The target is an FeS cluster biogenesis domain-containing protein, whose residues carry no prefix: MSETTQTQNPVVTLTEKAMEKIRHISESDPQSKGKSLRITLEAGGCSGYQYGFSYDDKKEGDQVVGSAGVTVVIDQESAKLLAGSVIGYKEDFGGEGFAIQNPNVKKSCGCGNSVDI

The starting antibody Fv, numbered sequentially along its heavy (H:) and light (L:) chains, is: VH: EVQLVQSGAEVKKPGSSVKVSCKASGGSISDFGISWVRQAPGQGLEWMGVIFPLLDEANYAQKFQGRVTITADESTSTAYMELSSLRSEDTAVYYCARAIGALLIAGSWGQGTLVTVSS VL: NFMLTQPHSVSESPGKTVTISCTRSSGSSGKIYFQWYQQRPGSAPTTVIYENNKRPSGVPDRFSGSIDSSSNSASLTISGLKTEDEADYYCQSPETPKLTAVFGGGTKLTVL

The predicted pose of the binder on its target:
Amino acid sequence: MSETTQTQNPVVTLTEKAMEKIRHISESDPQSKGKSLRITLEAGGCSGYQYGFSYDDKKEGDQVVGSAGVTVVIDQESAKLLAGSVIGYKEDFGGEGFAIQNPNVKKSCGCGNSVDI
Amino acid sequence: EVQLVQSGAEVKKPGSSVKVSCKASGGSISDFGISWVRQAPGQGLEWMGVIFPLLDEANYAQKFQGRVTITADESTSTAYMELSSLRSEDTAVYYCARAIGALLIAGSWGQGTLVTVSS
Amino acid sequence: NFMLTQPHSVSESPGKTVTISCTRSSGSSGKIYFQWYQQRPGSAPTTVIYENNKRPSGVPDRFSGSIDSSSNSASLTISGLKTEDEADYYCQSPETPKLTAVFGGGTKLTVL
């Protein structure tokens, strides 16, 4: 049984709310126009890794997910850590932002933005 | 290990609604999602929908869109499935199951809740 | 959407090995994932394989899963068959990006 077979093609899925929000931003924000949403998981934070969200050009080696008009890009290292995740967008009283249900997480910081994998 | 315990059996009349609960222990439903699956007598398994409480979002099978509502209460670690406008063909055992990301059903199952719809 | 096709029934003797197939009617833009469930009469299903070939804690290693990407199919293999393995077995595969799941019709395993 090989680890490479399980992680070579990560299944990252966007909710309808997430896709709608990404499309809206790409159409209305000059700095994000024509760019893809980049999701990262980088070393740092209280639990070892931090999620990052930015708009960026696609780069060689990126995993690309999404459908018509919505593009999310993930570098190869982050893609291993995000395999199987569901990406949503929350709008609640305290604010709004992208949220990630990541099945690889063992523990998360109280804020939810830093995770141990 | 996460354990899922469901509410008891129900007998309902056509046209009414039913709400089945699914309480998680050994883990928080904020760390995973809950799928709902039903099985009519002598039939196979049928996926109804999922909730990811962390995302505050539910997703439903097209067949049940408009009749099913799946919710969660993170403070009690309990998910709920409500099915409205019941018909006799909705007689089934309703299961909850742990959702592991986009795999949607990949963990523990509840014991099942029989819902009987008869006039 | 797609369908998952399983044989209606399979049978085999105690101590032998059985393989149950599950074929997806159409491919996916990405890797296809399959899960497998065992359901004994009168009981809730239990997960025996997830993510193609992983076993939950407590599932014996005589249960194994594999995939064949060229044919969009998966197999559940049970070696060293025991009478308690007599059950219905279901496969499942998710449809991404839609966040929906499809079950196969189930396979009745008889151990004789």
């Amino acid at each position: 049984m090989s680890e490479t077979t399980q992680t070579q093609n990560p299944v990252v899925t966007l909710t309808e709310k997430a896709m709608e929000k990404i499309r809206h931003i790409s159409e209305s924000d000059p700095q994000s126009k024509g760019k893809s949403l980049r999701i990262t998981l980088e070393a740092g934070g209280c639990s070892g890794y931090q999620y990052g969200f930015s708009y960026d050009d696609k780069k060689e080696g990126d995993q690309v997910v999404g459908s018509a008009g919505v593009t999310v890009v993930i570098d190869q290292e982050s893609a291993k850590l995000l395999a199987g995740s569901v990406i949503g967008y929350k709008e609640d009283f305290g604010g709004e932002g992208f949220a990630i249900q990541n099945p690889n997480v063992k523990k998360s910081c109280g804020c939810g933005n830093s995770v141990d994998i | 290990e996460v354990q899922l315990v469901q509410s008891g059996a129900e007998v309902k009349k056509p046209g009414s609604s039913v709400k089945v609960s699914c309480k998680a222990s050994g883990g928080s439903i904020s760390d995973f999602g809950i799928s709902w699956v039903r099985q009519a007598p002598g039939q196979g398994l049928e996926w109804m929908g999922v909730i990811f409480p962390l995302l505050d979002e539910a997703n439903y099978a097209q067949k049940f869109q408009g009749r099913v509502t799946i919710t969660a209460d993170e403070s009690t670690s309990t998910a709920y499935m409500e099915l409205s406008s019941l018909r006799s063909e909705d007689t089934a055992v309703y299961y909850c199951a742990r959702a592991i990301g986009a795999l949607l059903i990949a963990g523990s199952w509840g014991q099942g809740t029989l819902v009987t719809v008869s006039s | 959407n797609f369908m998952l096709t399983q044989p209606h029934s399979v049978s085999e003797s105690p101590g032998k090995t059985v393989t149950i197939s599950c074929t997806r009617s159409s491919g996916s833009s990405g890797k296809i994932y399959f899960q497998w469930y065992q359901q004994r009469p009168g009981s809730a299903p239990t997960t025996v394989i997830y993510e193609n070939n992983k076993r939950p804690s407590g599932v014996p290693d005589r249960f194994s899963g594999s995939i064949d990407s060229s044919s969009n199919s998966a197999s559940l293999t049970i070696s060293g068959l025991k009478t308690e393995d007599e059950a219905d077995y279901y496969c499942q595969s998710p449809e991404t990006p839609k966040l929906t799941a499809v079950f196969g019709g189930g396979t009745k395993l008889t151990v004789l």

All structures and mutation effects here are computed predictions, not measurements.

## Variant 1

H:L55 rests against V86, G88, A99, I100 and Q101, and L:T96 against V11. If we introduce H:L55Y/L:T96D, does predicted binding go down?

Yes, it drops, so the starting design remains the baseline. The tyrosine hydrogen-bonds to the backbone of V86, A99 and Q101, but the pose shifts, and both L:D96 and L:Y33 lose V11. A charge beside this hydrophobic valine may be the cost.

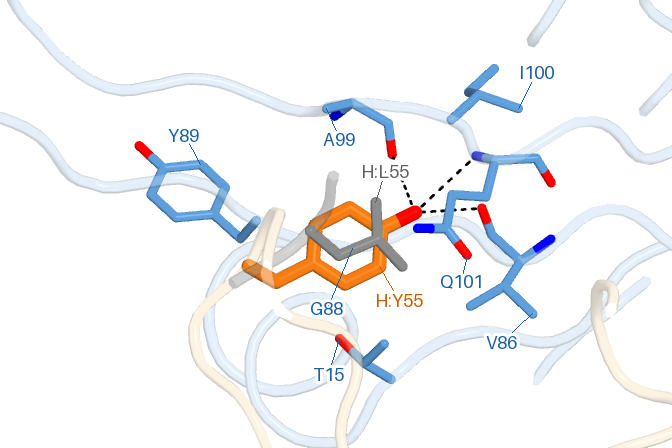
H:L55Y near V86, A99 and Q101, with the old side chain gray, the new one orange and target residues blue. Each close-up shows one of several predicted models, with close polar atoms joined by dashes; some don't hold up in repeat predictions, and the text doesn't count them.

## Variant 2

The backbones of H:D31 and H:L54 hydrogen-bond to Q101 and K90 respectively, and H:L54 also touches Q101. What is the predicted effect of H:D31M/H:L54Q on binding?

Neutral, and the baseline stays. Both bonds survive, as backbone bonds can when side chains change. The methionine reaches V105, while the glutamine trades Q101 contact for a bond to the I100 backbone.

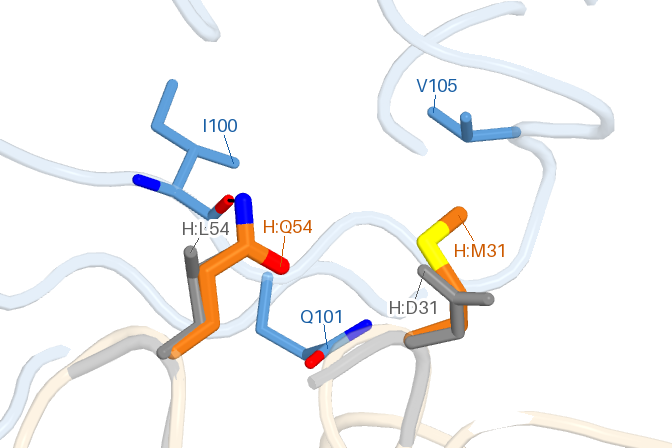
H:D31M/H:L54Q with I100, Q101 and V105.

## Variant 3

L:T96 touches V11, and L:L99 lies against T13 and V86. Is L:T96H/L:L99Y a predicted improvement or regression?

A large regression, so it is discarded. The antibody can no longer be placed reliably on the target. The rings may fit poorly here, but there are no dependable contacts to confirm that.

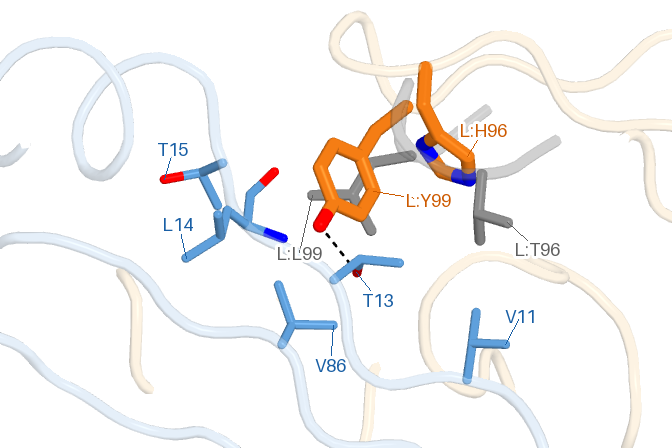
L:T96H/L:L99Y with V11, T13 and V86.

## Variant 4

Neither H:S28 nor L:A101 touches the target consistently. Does H:S28A/L:A101S lower predicted binding?

No, it holds steady, and the baseline is unchanged. Neither new residue engages the target, which probably explains the tolerance, although the pose shifts and L:Y33 leaves V11.

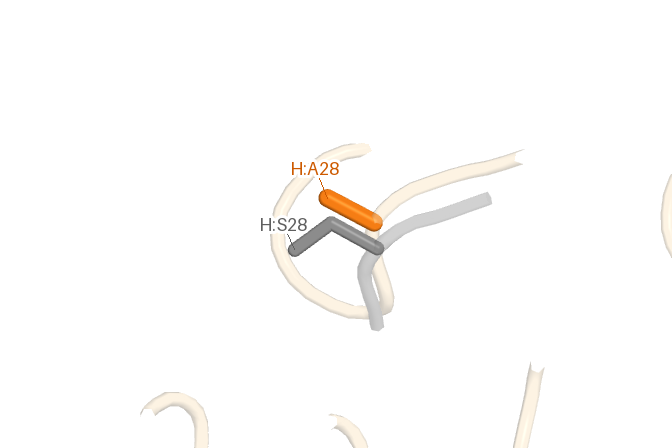
H:S28A, with no target residue close enough to draw.

## Variant 5

L:T96 sits against V11, while L:A101 has no stable contact. What does L:T96L/L:A101S do to predicted binding?

It improves it, and this becomes the baseline. The leucine only grazes T13 and the serine finds no partner, so the contacts do not explain the gain.

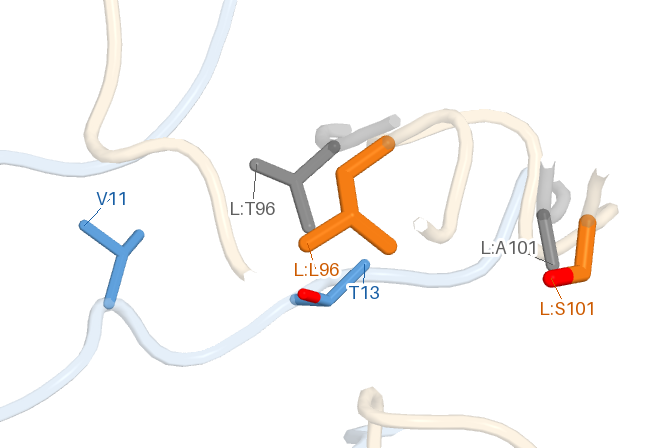
L:T96L/L:A101S with V11 and T13.

## Variant 6

H:S30 brushes Q101, L:L96 brushes T13, and H:G107 has no lasting contact. Is H:S30N/H:G107E/L:L96T an improvement or a regression in modelled binding?

An improvement, and all three mutations carry forward. The H:N30 backbone hydrogen-bonds to Q101, and H:L103 gains contact with P10. H:E107 stays unengaged, and the restored threonine just reaches T13. The added contacts may help, but no single mutation can take the credit.

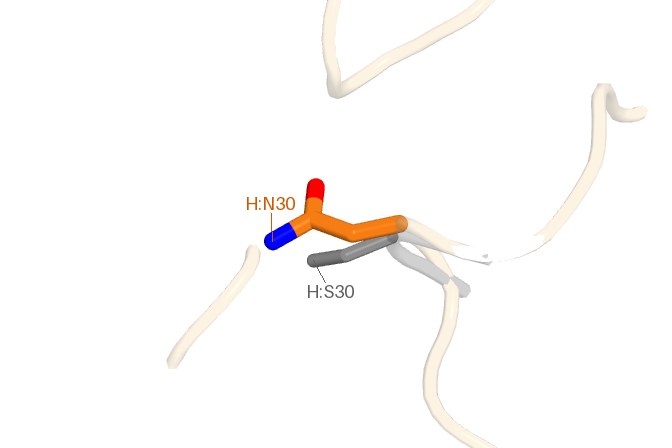
H:S30N, with no target residue near enough to show.

## Variant 7

H:D56 holds K17 through a salt bridge and a backbone hydrogen bond, H:E57 touches T15, and L:T96 grazes T13. With H:D56E/H:E57Y/L:T96G, does predicted binding fall?

No, it stays level, and the baseline stands. H:E56 moves to K90, near the like-charged D92, H:Y57 keeps T15, and the glycine loses contact. H:N30 and H:L54 lose backbone bonds, while L:Y33 gains a bond to the N9 backbone. These contacts do not clearly explain why the losses cost so little.

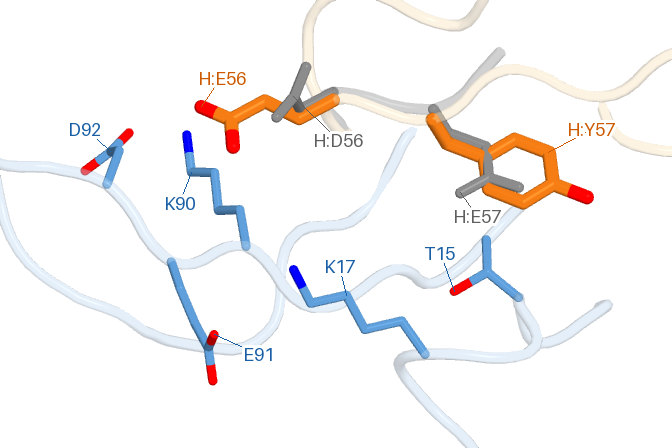
H:D56E/H:E57Y with T15, K17, K90 and D92.

## Variant 8

H:N30 bonds to Q101 through its backbone, and H:A106 has no regular partner. What is the computed effect of H:N30S/H:A106L?

Neutral, so neither is kept. The serine only skims Q101, and the leucine gains no contact. The H:N30 bond therefore seems dispensable.

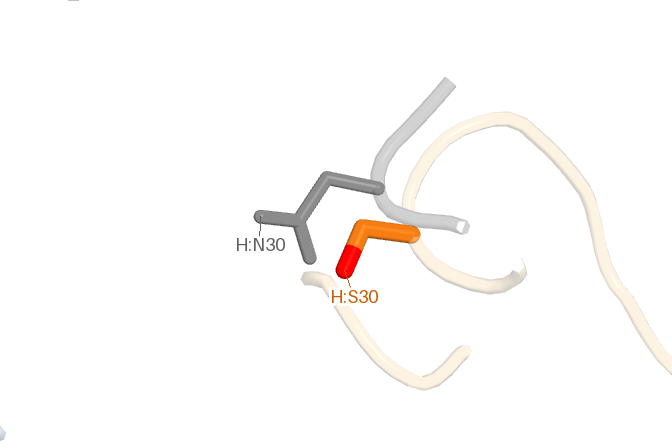
H:N30S, with no target residue within drawing distance.

## Variant 9

H:L55 lies against V86, A99, I100 and Q101, while L:T96 lightly touches T13. Is H:L55Y/L:T96I expected to bind better or worse than the baseline?

Better, and it becomes the baseline. The tyrosine contacts T15, G88 and A99 and hydrogen-bonds to the backbone of V86, A99 and Q101, while its own backbone bonds to K17. The isoleucine settles against V11. H:E57 gains bonds to T15 and the E16 and K17 backbone, though H:D31 and H:L54 lose their backbone bonds.

Variant 1 has the same tyrosine, which suggests that isoleucine suits V11 better than aspartate does, although the baselines also differ.

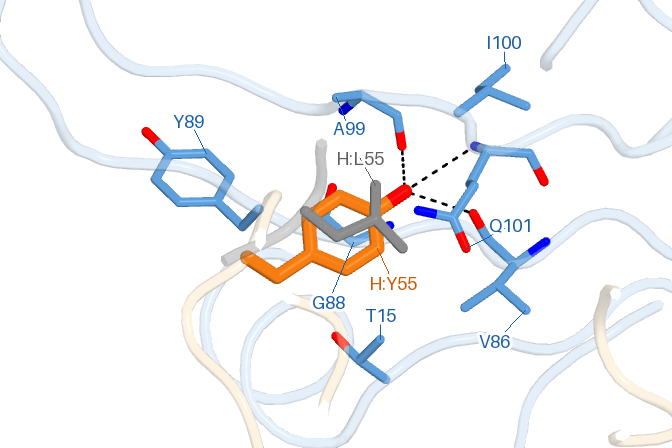
H:L55Y with T15, V86, G88, A99 and Q101.

## Variant 10

H:Y55 bonds to the backbone of V86, A99 and Q101, whereas L:G30 has no consistent contact. If we introduce H:Y55R/L:G30E, does predicted binding go down?

Yes, sharply, and the baseline stays. No reliable binding arrangement emerges. Losing the tyrosine's ring and hydroxyl is the likelier cause, though the glutamate may contribute.

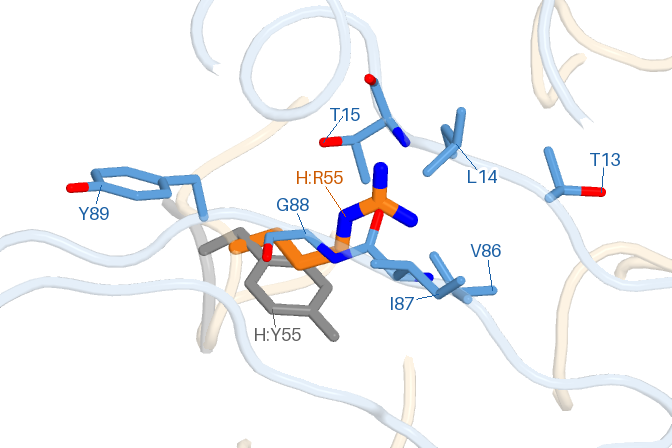
H:Y55R laid onto the earlier design's pose, near T15, V86 and G88.

## Variant 11

H:G101 skims G84, V86 and P103, and H:L103 leans on V11. What is the predicted effect of H:G101F/H:L103Q?

Strongly negative, so both are dropped. The phenylalanine meets G84 and P103, but H:Q103 and L:Y33 lose V11, and H:N30 and H:Y55 lose bonds made by their backbones. Uncovering the hydrophobic V11 plausibly contributes.

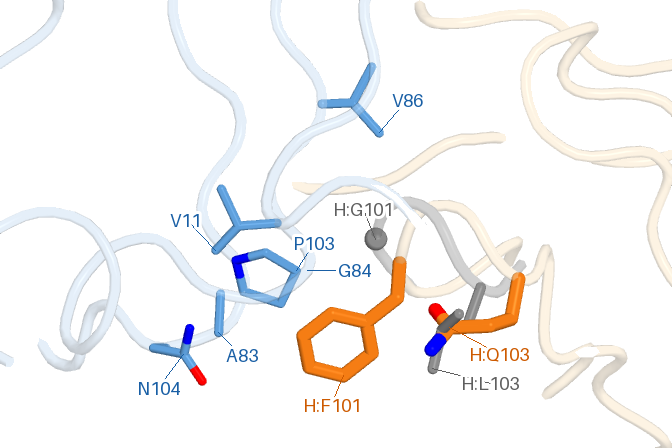
H:G101F/H:L103Q with V11, G84 and P103.

## Variant 12

H:F52 touches V86, H:G101 grazes G84, V86 and P103, and L:I96 touches V11. Is H:F52Y/H:G101F/L:I96T a predicted improvement or regression?

A large regression, leaving the baseline in place. H:Y52 keeps V86, H:F101 lies along Q101, N102 and P103, and the threonine only brushes V11 and T13. Looser packing at V11 or a hydroxyl beside V86 may hurt, and H:F101 cannot be ruled out.

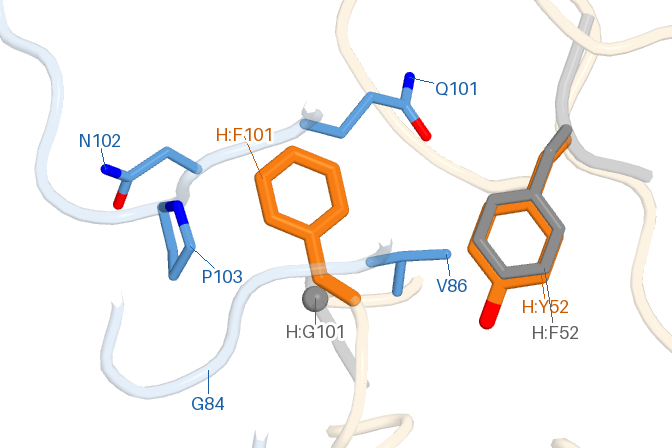
H:F52Y/H:G101F with V86, Q101, N102 and P103.

## Variant 13

H:F52 rests on V86, H:L54 skims K90, A99 and Q101, and H:E57 bonds to T15 and the E16 and K17 backbone. Does H:F52Q/H:L54H/H:E57D weaken predicted binding?

Yes, greatly, and it is discarded. The complex is too uncertain to show contacts. Glutamine may cover V86 poorly, and the shorter aspartate may not reach the glutamate's partners.

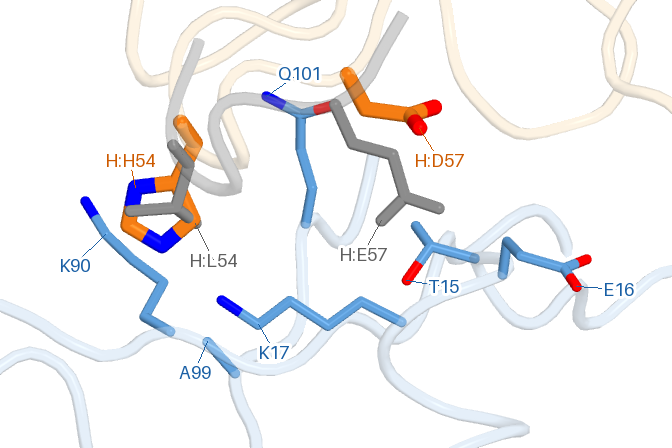
H:L54H/H:E57D with T15, E16, K17, K90 and Q101.

## Variant 14

H:G101 lightly contacts G84, V86 and P103, and L:S29 has no stable partner. What is the modelled effect of H:G101Y/L:S29Q?

Neutral, so the baseline holds. The tyrosine lies along Q101, N102 and P103, the H:D31 backbone regains its bond to Q101, and the glutamine stays unengaged. A ring apparently fits here, so bulk alone is unlikely to explain variants 11 and 12.

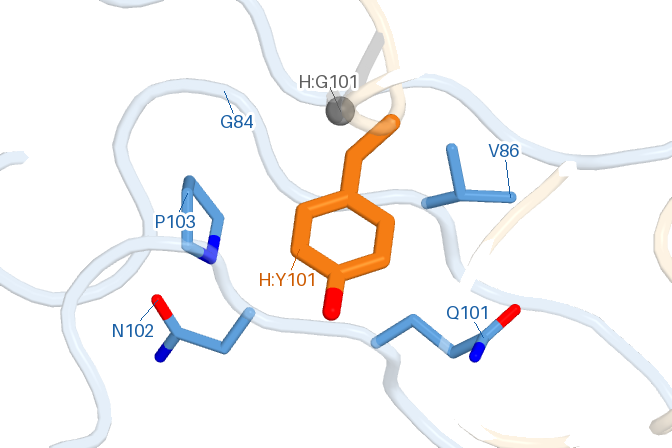
H:G101Y with Q101, N102 and P103.

## Variant 15

The H:N30 backbone bonds to Q101, H:F52 touches V86, and H:Y55 bonds to the backbone of V86, A99 and Q101. Is H:N30L/H:F52Y/H:Y55Q a step forward or back in predicted binding?

A long step back, and nothing is kept. H:L30 and H:Y52 preserve their positions' contacts. H:Q55 still bonds to V86 and A99 but loses T15, K17 and Q101, suggesting that a polar group cannot fully replace the ring.

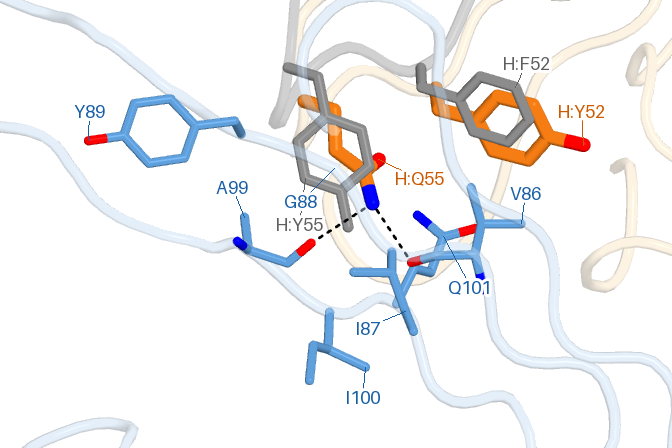
H:F52Y/H:Y55Q with V86, G88, A99 and Q101.

## Variant 16

H:Y55 nestles among T15, G88 and A99, and H:A102 pairs backbone to backbone with G84. With H:Y55Q/H:A102T, does predicted binding go down?

Yes, steeply, and the baseline stays. The threonine keeps the G84 bond, touches V11 and bonds to T13. However, H:Q55 again loses T15, K17 and Q101, and H:N30 loses its bond. The missing tyrosine is the likeliest cause, though it is never changed alone.

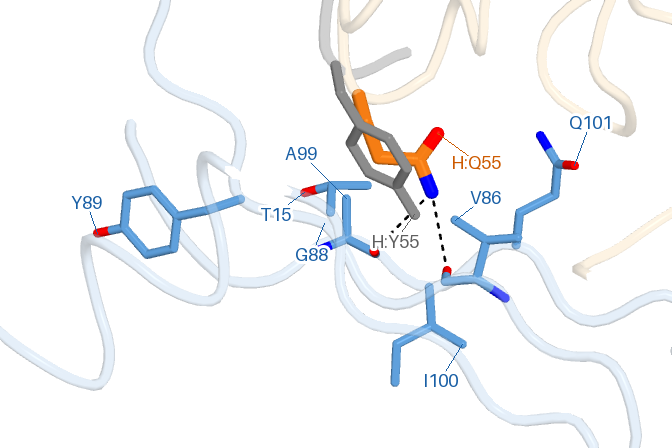
H:Y55Q with T15, V86, G88, A99 and Q101.

## What this target wants

The best design is variant 9, predicted to bind far better than the start, with a confidently modelled interface. It carries H:S30N/H:L55Y/H:G107E/L:T96I/L:A101S: VH: EVQLVQSGAEVKKPGSSVKVSCKASGGSINDFGISWVRQAPGQGLEWMGVIFPLYDEANYAQKFQGRVTITADESTSTAYMELSSLRSEDTAVYYCARAIGALLIAESWGQGTLVTVSS VL: NFMLTQPHSVSESPGKTVTISCTRSSGSSGKIYFQWYQQRPGSAPTTVIYENNKRPSGVPDRFSGSIDSSSNSASLTISGLKTEDEADYYCQSPEIPKLTSVFGGGTKLTVL

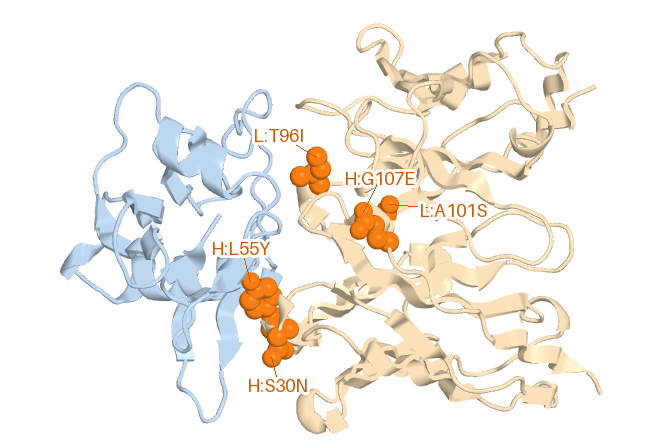
The final complex, with the target pale blue, the binder pale orange and side chains that differ from the start as orange spheres.

The predictions favor a tyrosine at H:55, combining ring packing with hydrogen bonds to the backbone of V86, A99 and Q101. Nearby, H:F52 covers V86 and H:E57 bonds along T15 to K17, although an earlier baseline tolerates tyrosine at H:57. They also favor hydrophobic cover for V11 from L:I96, H:L103 and L:Y33, with L:L99 against T13, T15 and V86. H:A102 and H:N30 bond through their backbones, so their side chains may matter less.

The predictions argue against arginine or glutamine at H:55, more polar replacements for H:F52 or H:L103, aspartate at L:96, and rings at L:96 and L:99 together. Phenylalanine at H:101 also appears only in much poorer variants. Every variant combines mutations, so each of these preferences remains an inference.